Designing a minibinder against a Gemmatimonadota acylphosphatase

The target is an acylphosphatase from Gemmatimonadota, possibly one domain of the full protein. Its sequence is: MKSVHLLVTGRVQGVGFRWFVRQKARELRLAGWVMNRGDGSVEVAASGEADDLERLEKALRKGPPGASVTDVTPIAEGSGGELNAPFEIRR

The starting design, a helical minibinder of 69 residues, is: NKKHKKIAEKQTKKLIEFLKNGGSEEETEAFLDILSEEVVEEVGIKTEEDIGFVYILLDQLDDIATELQ

The predicted pose of the binder on its target:
């Protein structure tokens, strides 16, 4: 069991990114959440098997149709407390 | 696309009506899950355009629920 806390930058809001992430994460049986940030980025926190987390990160770098992902970078801490299933869009 | 527009209008209207009669945050989450399944069913995903539309609409429905709760 491993966790990641990632910031996704680019043209990533208003393109269906959050629902895309939710679907991918649930397919991979990952716990956690995704949310839009006020600065235009998307924040993702996830926990599960290391291979599944790697698959999620690859999906983030591609994004849904219409997205243009510039970068996916780890962020140190913040709201990375206990992560719950099922994976949800945080409001 | 004309089909997509009709689906978006229908599903948005359903969400707004639900929110007017508002339940708990849990009830809203459950309703959004129901709407998401209906959107996928109604679109009948066959193209990349369909996929893009579904994701965009579902994000928009989620934003509406957040704004109006």
């Amino acid at each position: 069991m491993k966790s990641v806390h990632l910031l996704v930058t680019g043209r990533v809001q208003g393109v269906g990114f959050r629902w895309f992430v939710r679907q991918k994460a649930r397919e991979l049986r990952l716990a956690g959440w995704v949310m839009n940030r006020g600065d235009g980025s998307v924040e993702v926190a996830a926990s599960g098997e290391a291979d599944d987390l790697e698959r999620l990160e690859k999906a983030l770098r591609k994004g849904p149709p219409g997205a243009s992902v510039t970068d996916v970078t780890p962020i140190a801490e913040g709201s990375g407390g206990e992560l719950n299933a099922p994976f949800e869009i945080r409001r | 696309n004309k089909k997509h527009k009709k689906i978006a209008e229908k599903q948005t209207k359903k969400l707004i009506e639900f929110l007017k009669n508002g339940g708990s945050e849990e009830e809203t989450e459950a309703f959004l899950d129901i709407l998401s399944e209906e959107v996928v069913e109604e679109v009948g995903i066959k193209t990349e355009e369909d996929i893009g539309f579904v994701y965009i609409l579902l994000d928009q429905l989620d934003d509406i629920a957040t704004e109006l709760q």

The site on the target includes a helix bearing Phe17, Arg18, Trp19, Phe20, Arg22, Gln23 and Arg26. Loops contribute Gly14, Val15, Gly16, Pro64, Pro65, Glu88, Ile89 and Arg91. All structures and effects described here are a model's predictions, plausible but untested by experiment.

Each design mutates the template, meaning the best binder so far, and is compared with it.

What happens when tyrosine 55, in the binder's third helix, is mutated to valine?

Prediction: The design is less likely to bind, by the model. Tyr55 rests against the target's Gly16, Trp19, Phe20 and Pro64, whereas the valine design cannot be placed reliably. Valine is probably too small to cover the same surface.

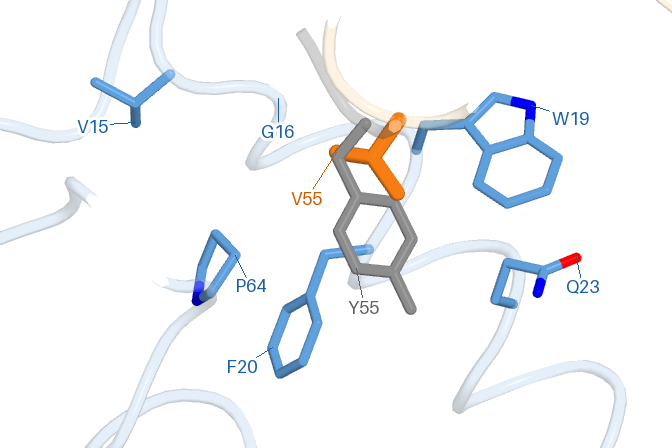
Tyrosine 55 (gray) to valine (orange), with target residues in blue, including Gly16, Trp19, Phe20 and Pro64. These views use one predicted model apiece and draw its polar contacts as dashes; the discussion ignores those that don't recur across predictions.

How does leucine 32 to arginine, in the second helix, fare?

Prediction: Predicted affinity is lower. Leu32 only grazes the target's Arg91, and with arginine the binder's placement becomes uncertain. The added positive charge may be repelled by the target's nearby arginines.

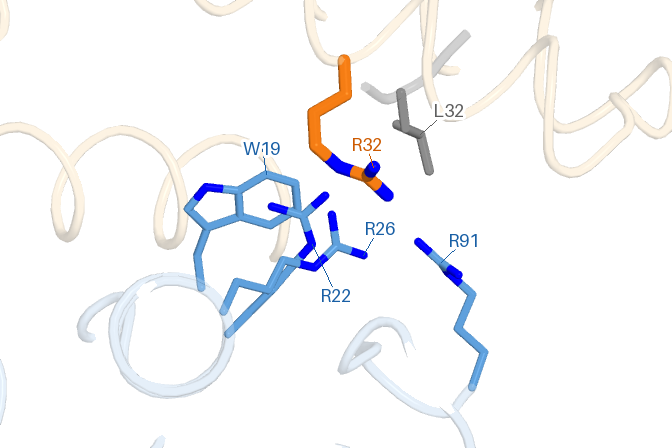
Leucine 32 to arginine, overlaid on the template's pose, with target Trp19, Arg22, Arg26 and Arg91.

What does aspartate 62 to histidine do in the third helix?

Prediction: It brings a predicted gain, and this design becomes the template. Asp62 forms a salt bridge with the target's Arg91, while His62 lies against the target's Ile89. The binder's Glu29 also loses its bridge to Arg91, and its Asp59 loses backbone hydrogen bonds with target Gly16 and Arg18. A ring may suit the nonpolar isoleucine, but the contacts alone do not explain the gain.

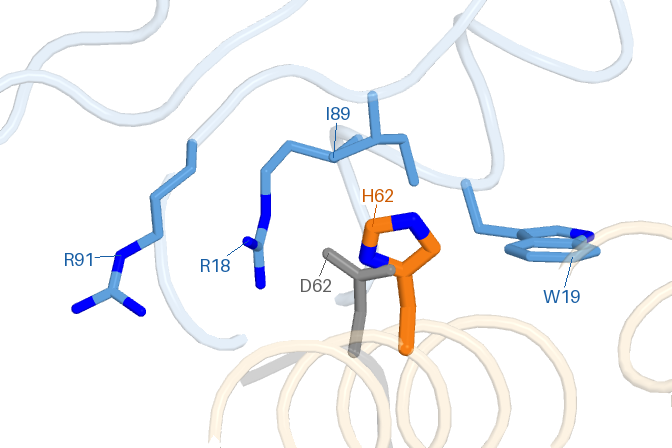
Aspartate 62 to histidine, with target Arg18, Trp19, Ile89 and Arg91.

What if glutamine 11 to lysine, in the first helix, is combined with leucine 58 to glycine, in the third?

Prediction: Predicted affinity is much higher, and both mutations enter the template. Neither residue at position 11 keeps a steady hold on the target. Leu58 presses on the target's Trp19, which Gly58 hardly reaches. Meanwhile, the binder's His62 gains contact with Trp19, and its Glu29 bridges to target Arg26. Removing the leucine may let the helices settle better around the tryptophan, although the effects of the two mutations cannot be separated.

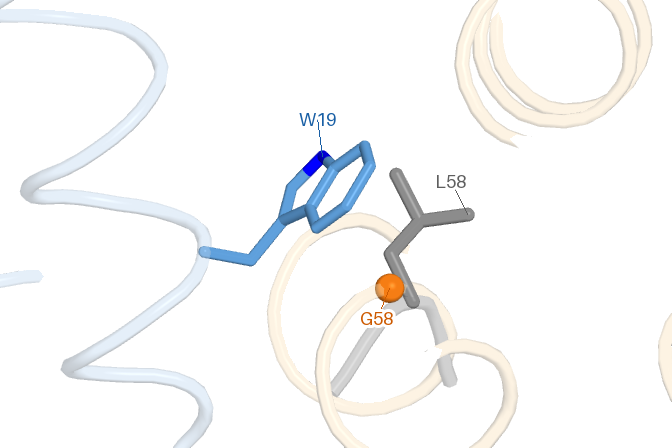
Leucine 58 to glycine, with target Trp19.

How does the third helix respond to aspartate 59 to phenylalanine?

Prediction: The result is a large predicted loss, with no dependable complex. Asp59 sits against the target's Gly16 and Arg18, pairs with the charge of Arg18, and hydrogen bonds to the backbone of Phe17 and Trp19. Backbone NH groups exposed at the start of a helix, as here, are natural partners for a carboxylate. Phenylalanine offers them nothing comparable.

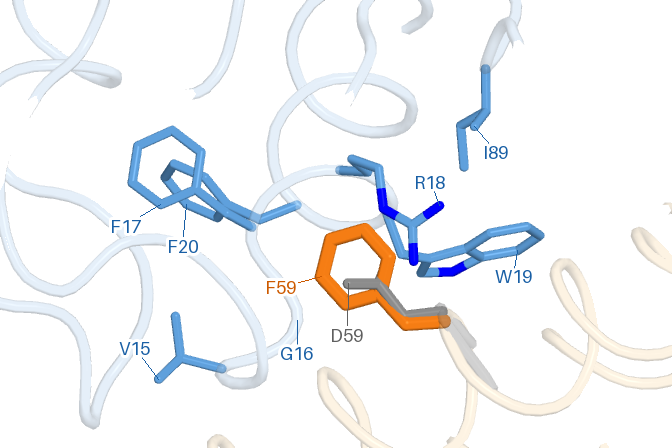
Aspartate 59 to phenylalanine, overlaid on the template's pose, with target residues including Gly16, Phe17, Arg18 and Trp19.

And what about aspartate 59 to glutamine?

Prediction: This mutation is predicted to be strongly deleterious, leaving the binding arrangement unresolved. Glutamine can form hydrogen bonds, but it is longer and uncharged. The target's backbone and Arg18 seem to need more than polarity alone.

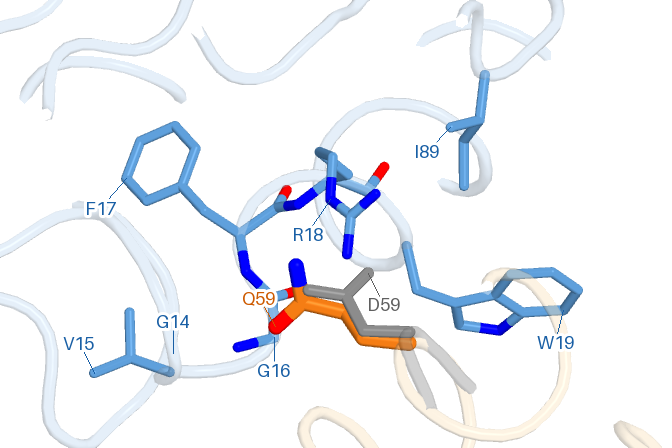
Aspartate 59 to glutamine, overlaid on the template's pose, with target residues including Gly16, Phe17, Arg18 and Trp19.

What follows from glutamate 25 to lysine, in the second helix?

Prediction: The design is more likely to bind, by the model, and becomes the template. Glu25 has no lasting target contact, whereas Lys25 forms a salt bridge with the target's Glu88. The binder's Leu32 also comes to rest on target Trp19. Reversing the charge appears to take advantage of an acidic spot in a largely basic site.

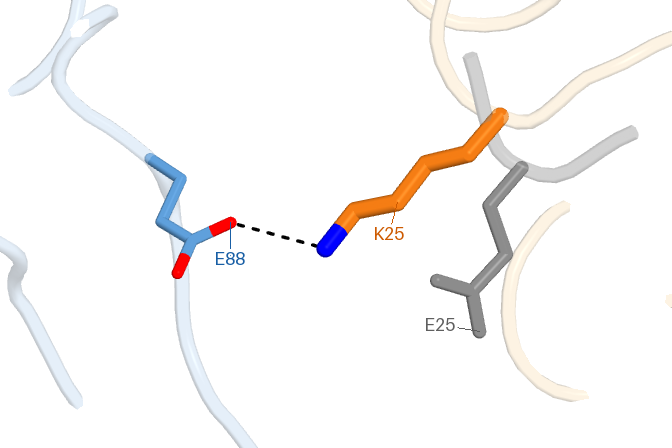
Glutamate 25 to lysine, with target Glu88.

How do isoleucine 51 to alanine and aspartate 59 to threonine, both in the third helix, fare together?

Prediction: Predicted affinity is far lower, and the model finds no convincing fit. Alanine shortens a side chain that leans on the target's Pro65, while threonine lacks the charge that Asp59 offers target Arg18. Either mutation could contribute.

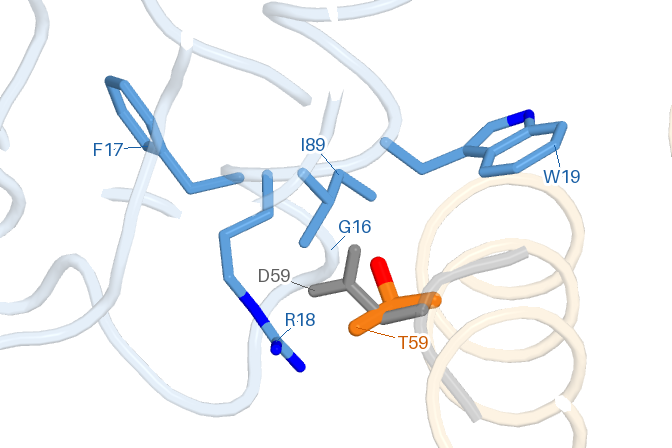
Aspartate 59 to threonine, overlaid on the template's pose, with target Gly16 through Trp19 and Ile89.

What is the effect of glutamate 67 to aspartate, near the end of the third helix?

Prediction: It is predicted to be neutral, so the template stays. Glu67 merely brushes the target's Arg91, and the shorter aspartate makes no persistent contact. There seems to be little here to lose.

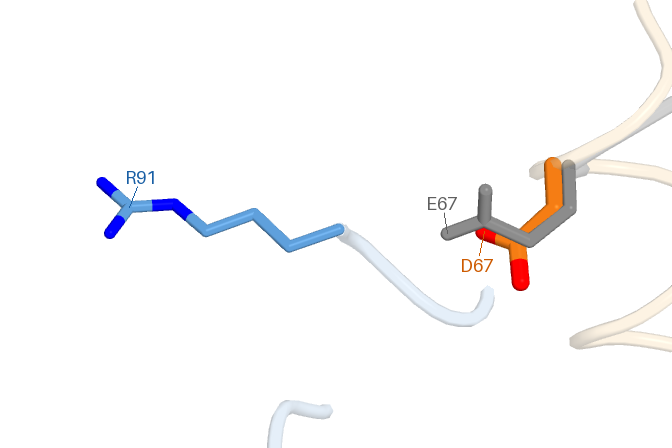
Glutamate 67 to aspartate, with target Arg91.

What if the second helix takes both aspartate 33 to methionine and serine 36 to leucine?

Prediction: The pair gives a predicted loss. Asp33 forms salt bridges with the target's Arg22 and Arg26, which Met33 trades for contact with Trp19. Leu36 touches that tryptophan as serine does, while the binder's Leu32 loses contact with it. The missing bridges are a plausible cause, though neither mutation is tested alone.

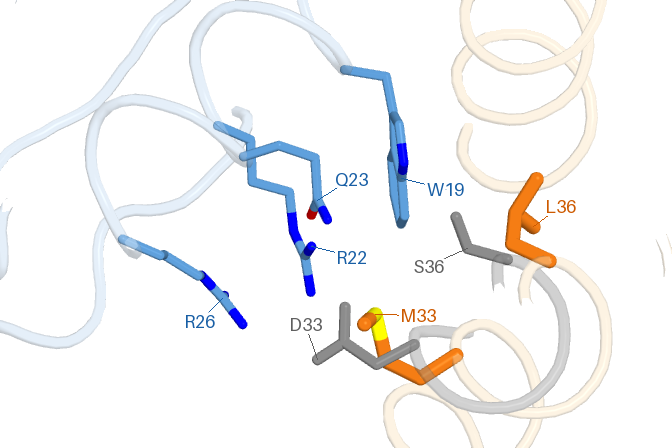
Aspartate 33 to methionine and serine 36 to leucine, with target Trp19, Arg22, Gln23 and Arg26.

What comes of glutamate 48 to glycine with aspartate 59 to valine, both in the third helix?

Prediction: By the model, this design is much less likely to bind, and its position on the target is unclear. Glycine removes the side chain that meets target Pro65. Valine's side chain can supply neither the hydrogen bonds nor the salt bridge of Asp59. Their separate shares are unknown.

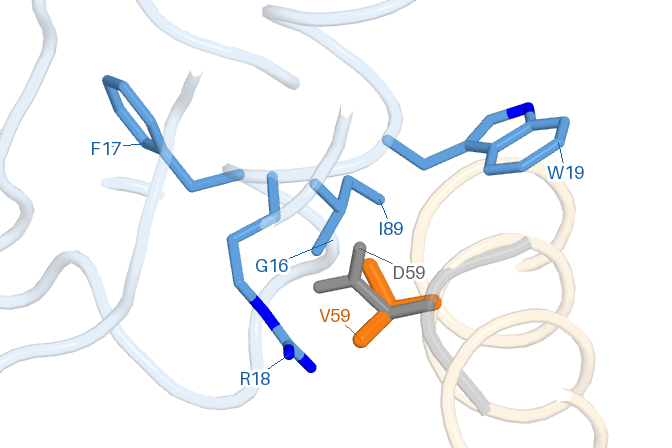
Aspartate 59 to valine, overlaid on the template's pose, with target Gly16 through Trp19 and Ile89.

How about valine 54 to methionine with aspartate 59 to tryptophan, in the same helix?

Prediction: A large predicted loss follows, without a trustworthy bound structure. Val54 has only glancing contact with the target's Trp19, while Asp59 fits closely against the target's backbone. Tryptophan probably suits that spot as poorly as phenylalanine does, although methionine may also matter.

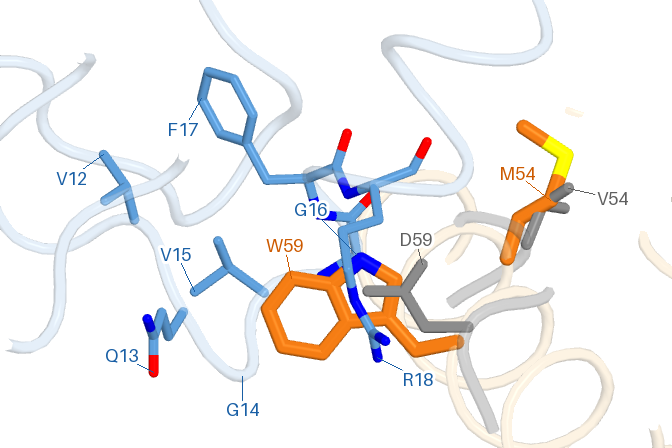
Valine 54 to methionine and aspartate 59 to tryptophan, overlaid on the template's pose, with target Val12 through Arg18.

What does serine 36 to phenylalanine do in the second helix?

Prediction: Predicted affinity is about the same, and the template keeps serine. Phe36 retains the contact with target Trp19 and adds Gln23. However, the binder's Leu32 loses Trp19, and its Tyr55 loses a contact with target Pro65. These changes may cancel out.

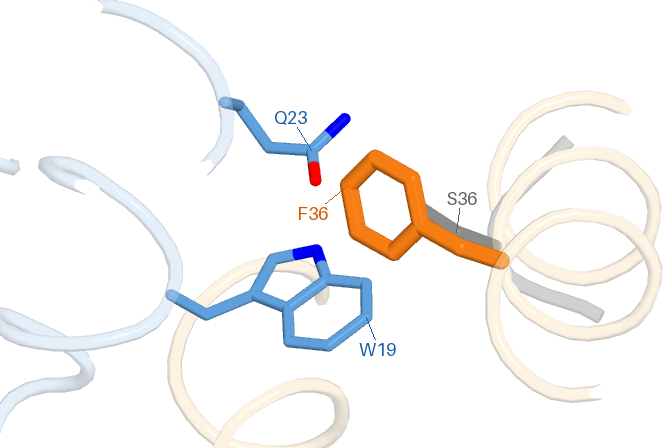
Serine 36 to phenylalanine, with target Trp19 and Gln23.

What happens with aspartate 63 to methionine, in the third helix?

Prediction: The mutation is predicted to be highly deleterious. Asp63 forms a salt bridge with the target's Arg18, and with uncharged methionine the model cannot seat the binder reliably. This suggests that Arg18 is best met by Asp63 as well as Asp59.

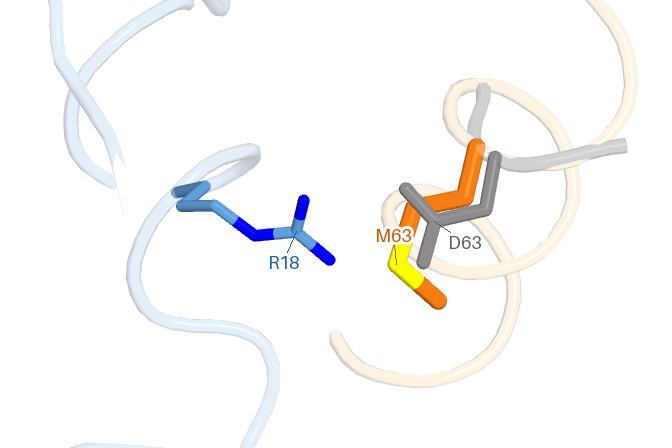
Aspartate 63 to methionine, overlaid on the template's pose, with target Arg18.

How does aspartate 33 to glycine, in the second helix, turn out?

Prediction: Predicted affinity is much lower, and no well-defined complex emerges. Glycine cannot bridge to the target's Arg22 and Arg26, and its flexibility may also loosen the helix. That could help explain why the loss exceeds that of the design containing Met33.

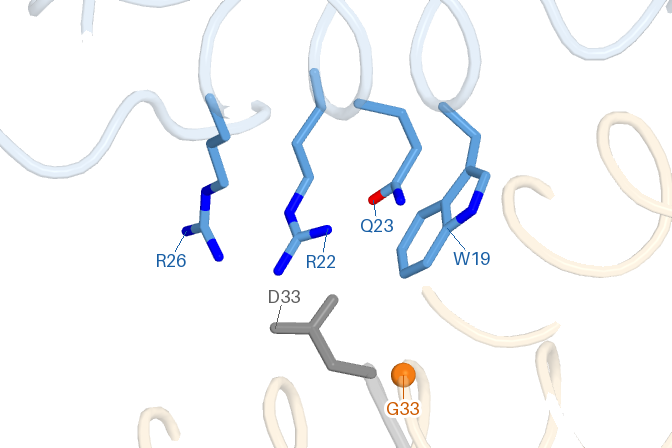
Aspartate 33 to glycine, with target Trp19, Arg22, Gln23 and Arg26.

What if leucine 32 to valine, in the second helix, accompanies aspartate 59 to glutamine, in the third?

Prediction: The model rates binding as far less likely and gives no secure placement. Valine shortens a side chain that rests on the target's Trp19. Since Gln59 alone causes a large predicted loss, this design says little about valine.

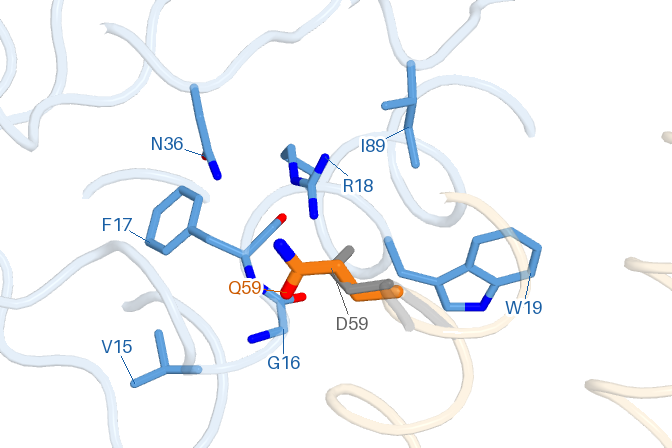
Aspartate 59 to glutamine, overlaid on the template's pose, with target residues including Phe17, Arg18, Trp19 and Asn36.

What results from glutamate 48 to serine with aspartate 63 to tryptophan, both in the third helix?

Prediction: Together they produce a large predicted loss and leave the binder's orientation in doubt. In the template, Glu48 touches target Pro65 and Asp63 pairs with target Arg18. Losing that pairing fits the result with Met63, but serine may play a part too.

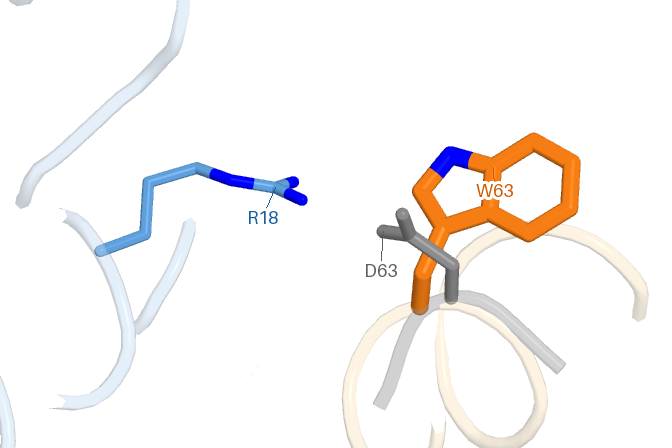
Aspartate 63 to tryptophan, overlaid on the template's pose, with target Arg18.

The best design overall carries glutamine 11 to lysine, glutamate 25 to lysine, leucine 58 to glycine and aspartate 62 to histidine. Its predicted affinity is far higher than that of the start, and its interface is modelled with confidence. Its sequence is: NKKHKKIAEKKTKKLIEFLKNGGSKEETEAFLDILSEEVVEEVGIKTEEDIGFVYILGDQLHDIATELQ

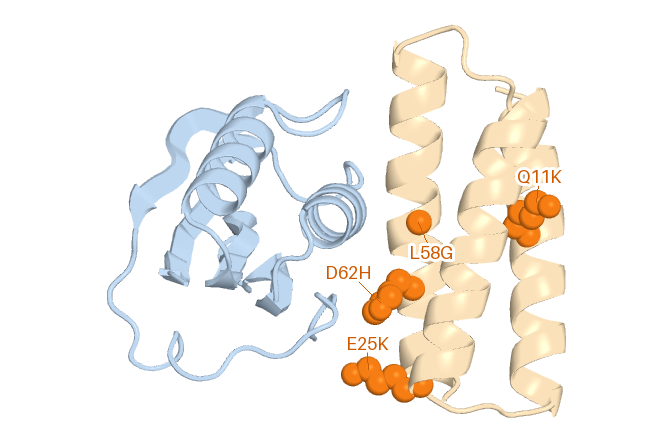
The final complex, with the target pale blue, the binder pale orange and side chains that differ from the start as orange spheres.

The predictions favor a binder that meets this target's helical arginines with acidic side chains. Its Asp59 engages both Arg18 and the backbone at the start of the target helix, Asp63 also pairs with Arg18, and Glu29 and Asp33 face Arg22 and Arg26. At binder position 25, a positive charge is favored opposite target Glu88.

They also favor close packing around the target's Trp19, supplied by the binder's aromatic Tyr55 along with Leu32, Ser36 and His62. Glycine at 58 is favored too, at least alongside Lys11. At the edges, the binder's Glu48 and Ile51 meet target Pro65, Ile56 meets Val15, and Thr66 meets Arg91. Binder positions 36 and 67 tolerate the single mutations tried. By the model, the changes to avoid are replacing the aspartates at 33, 59 or 63, shrinking Tyr55, and placing arginine at position 32.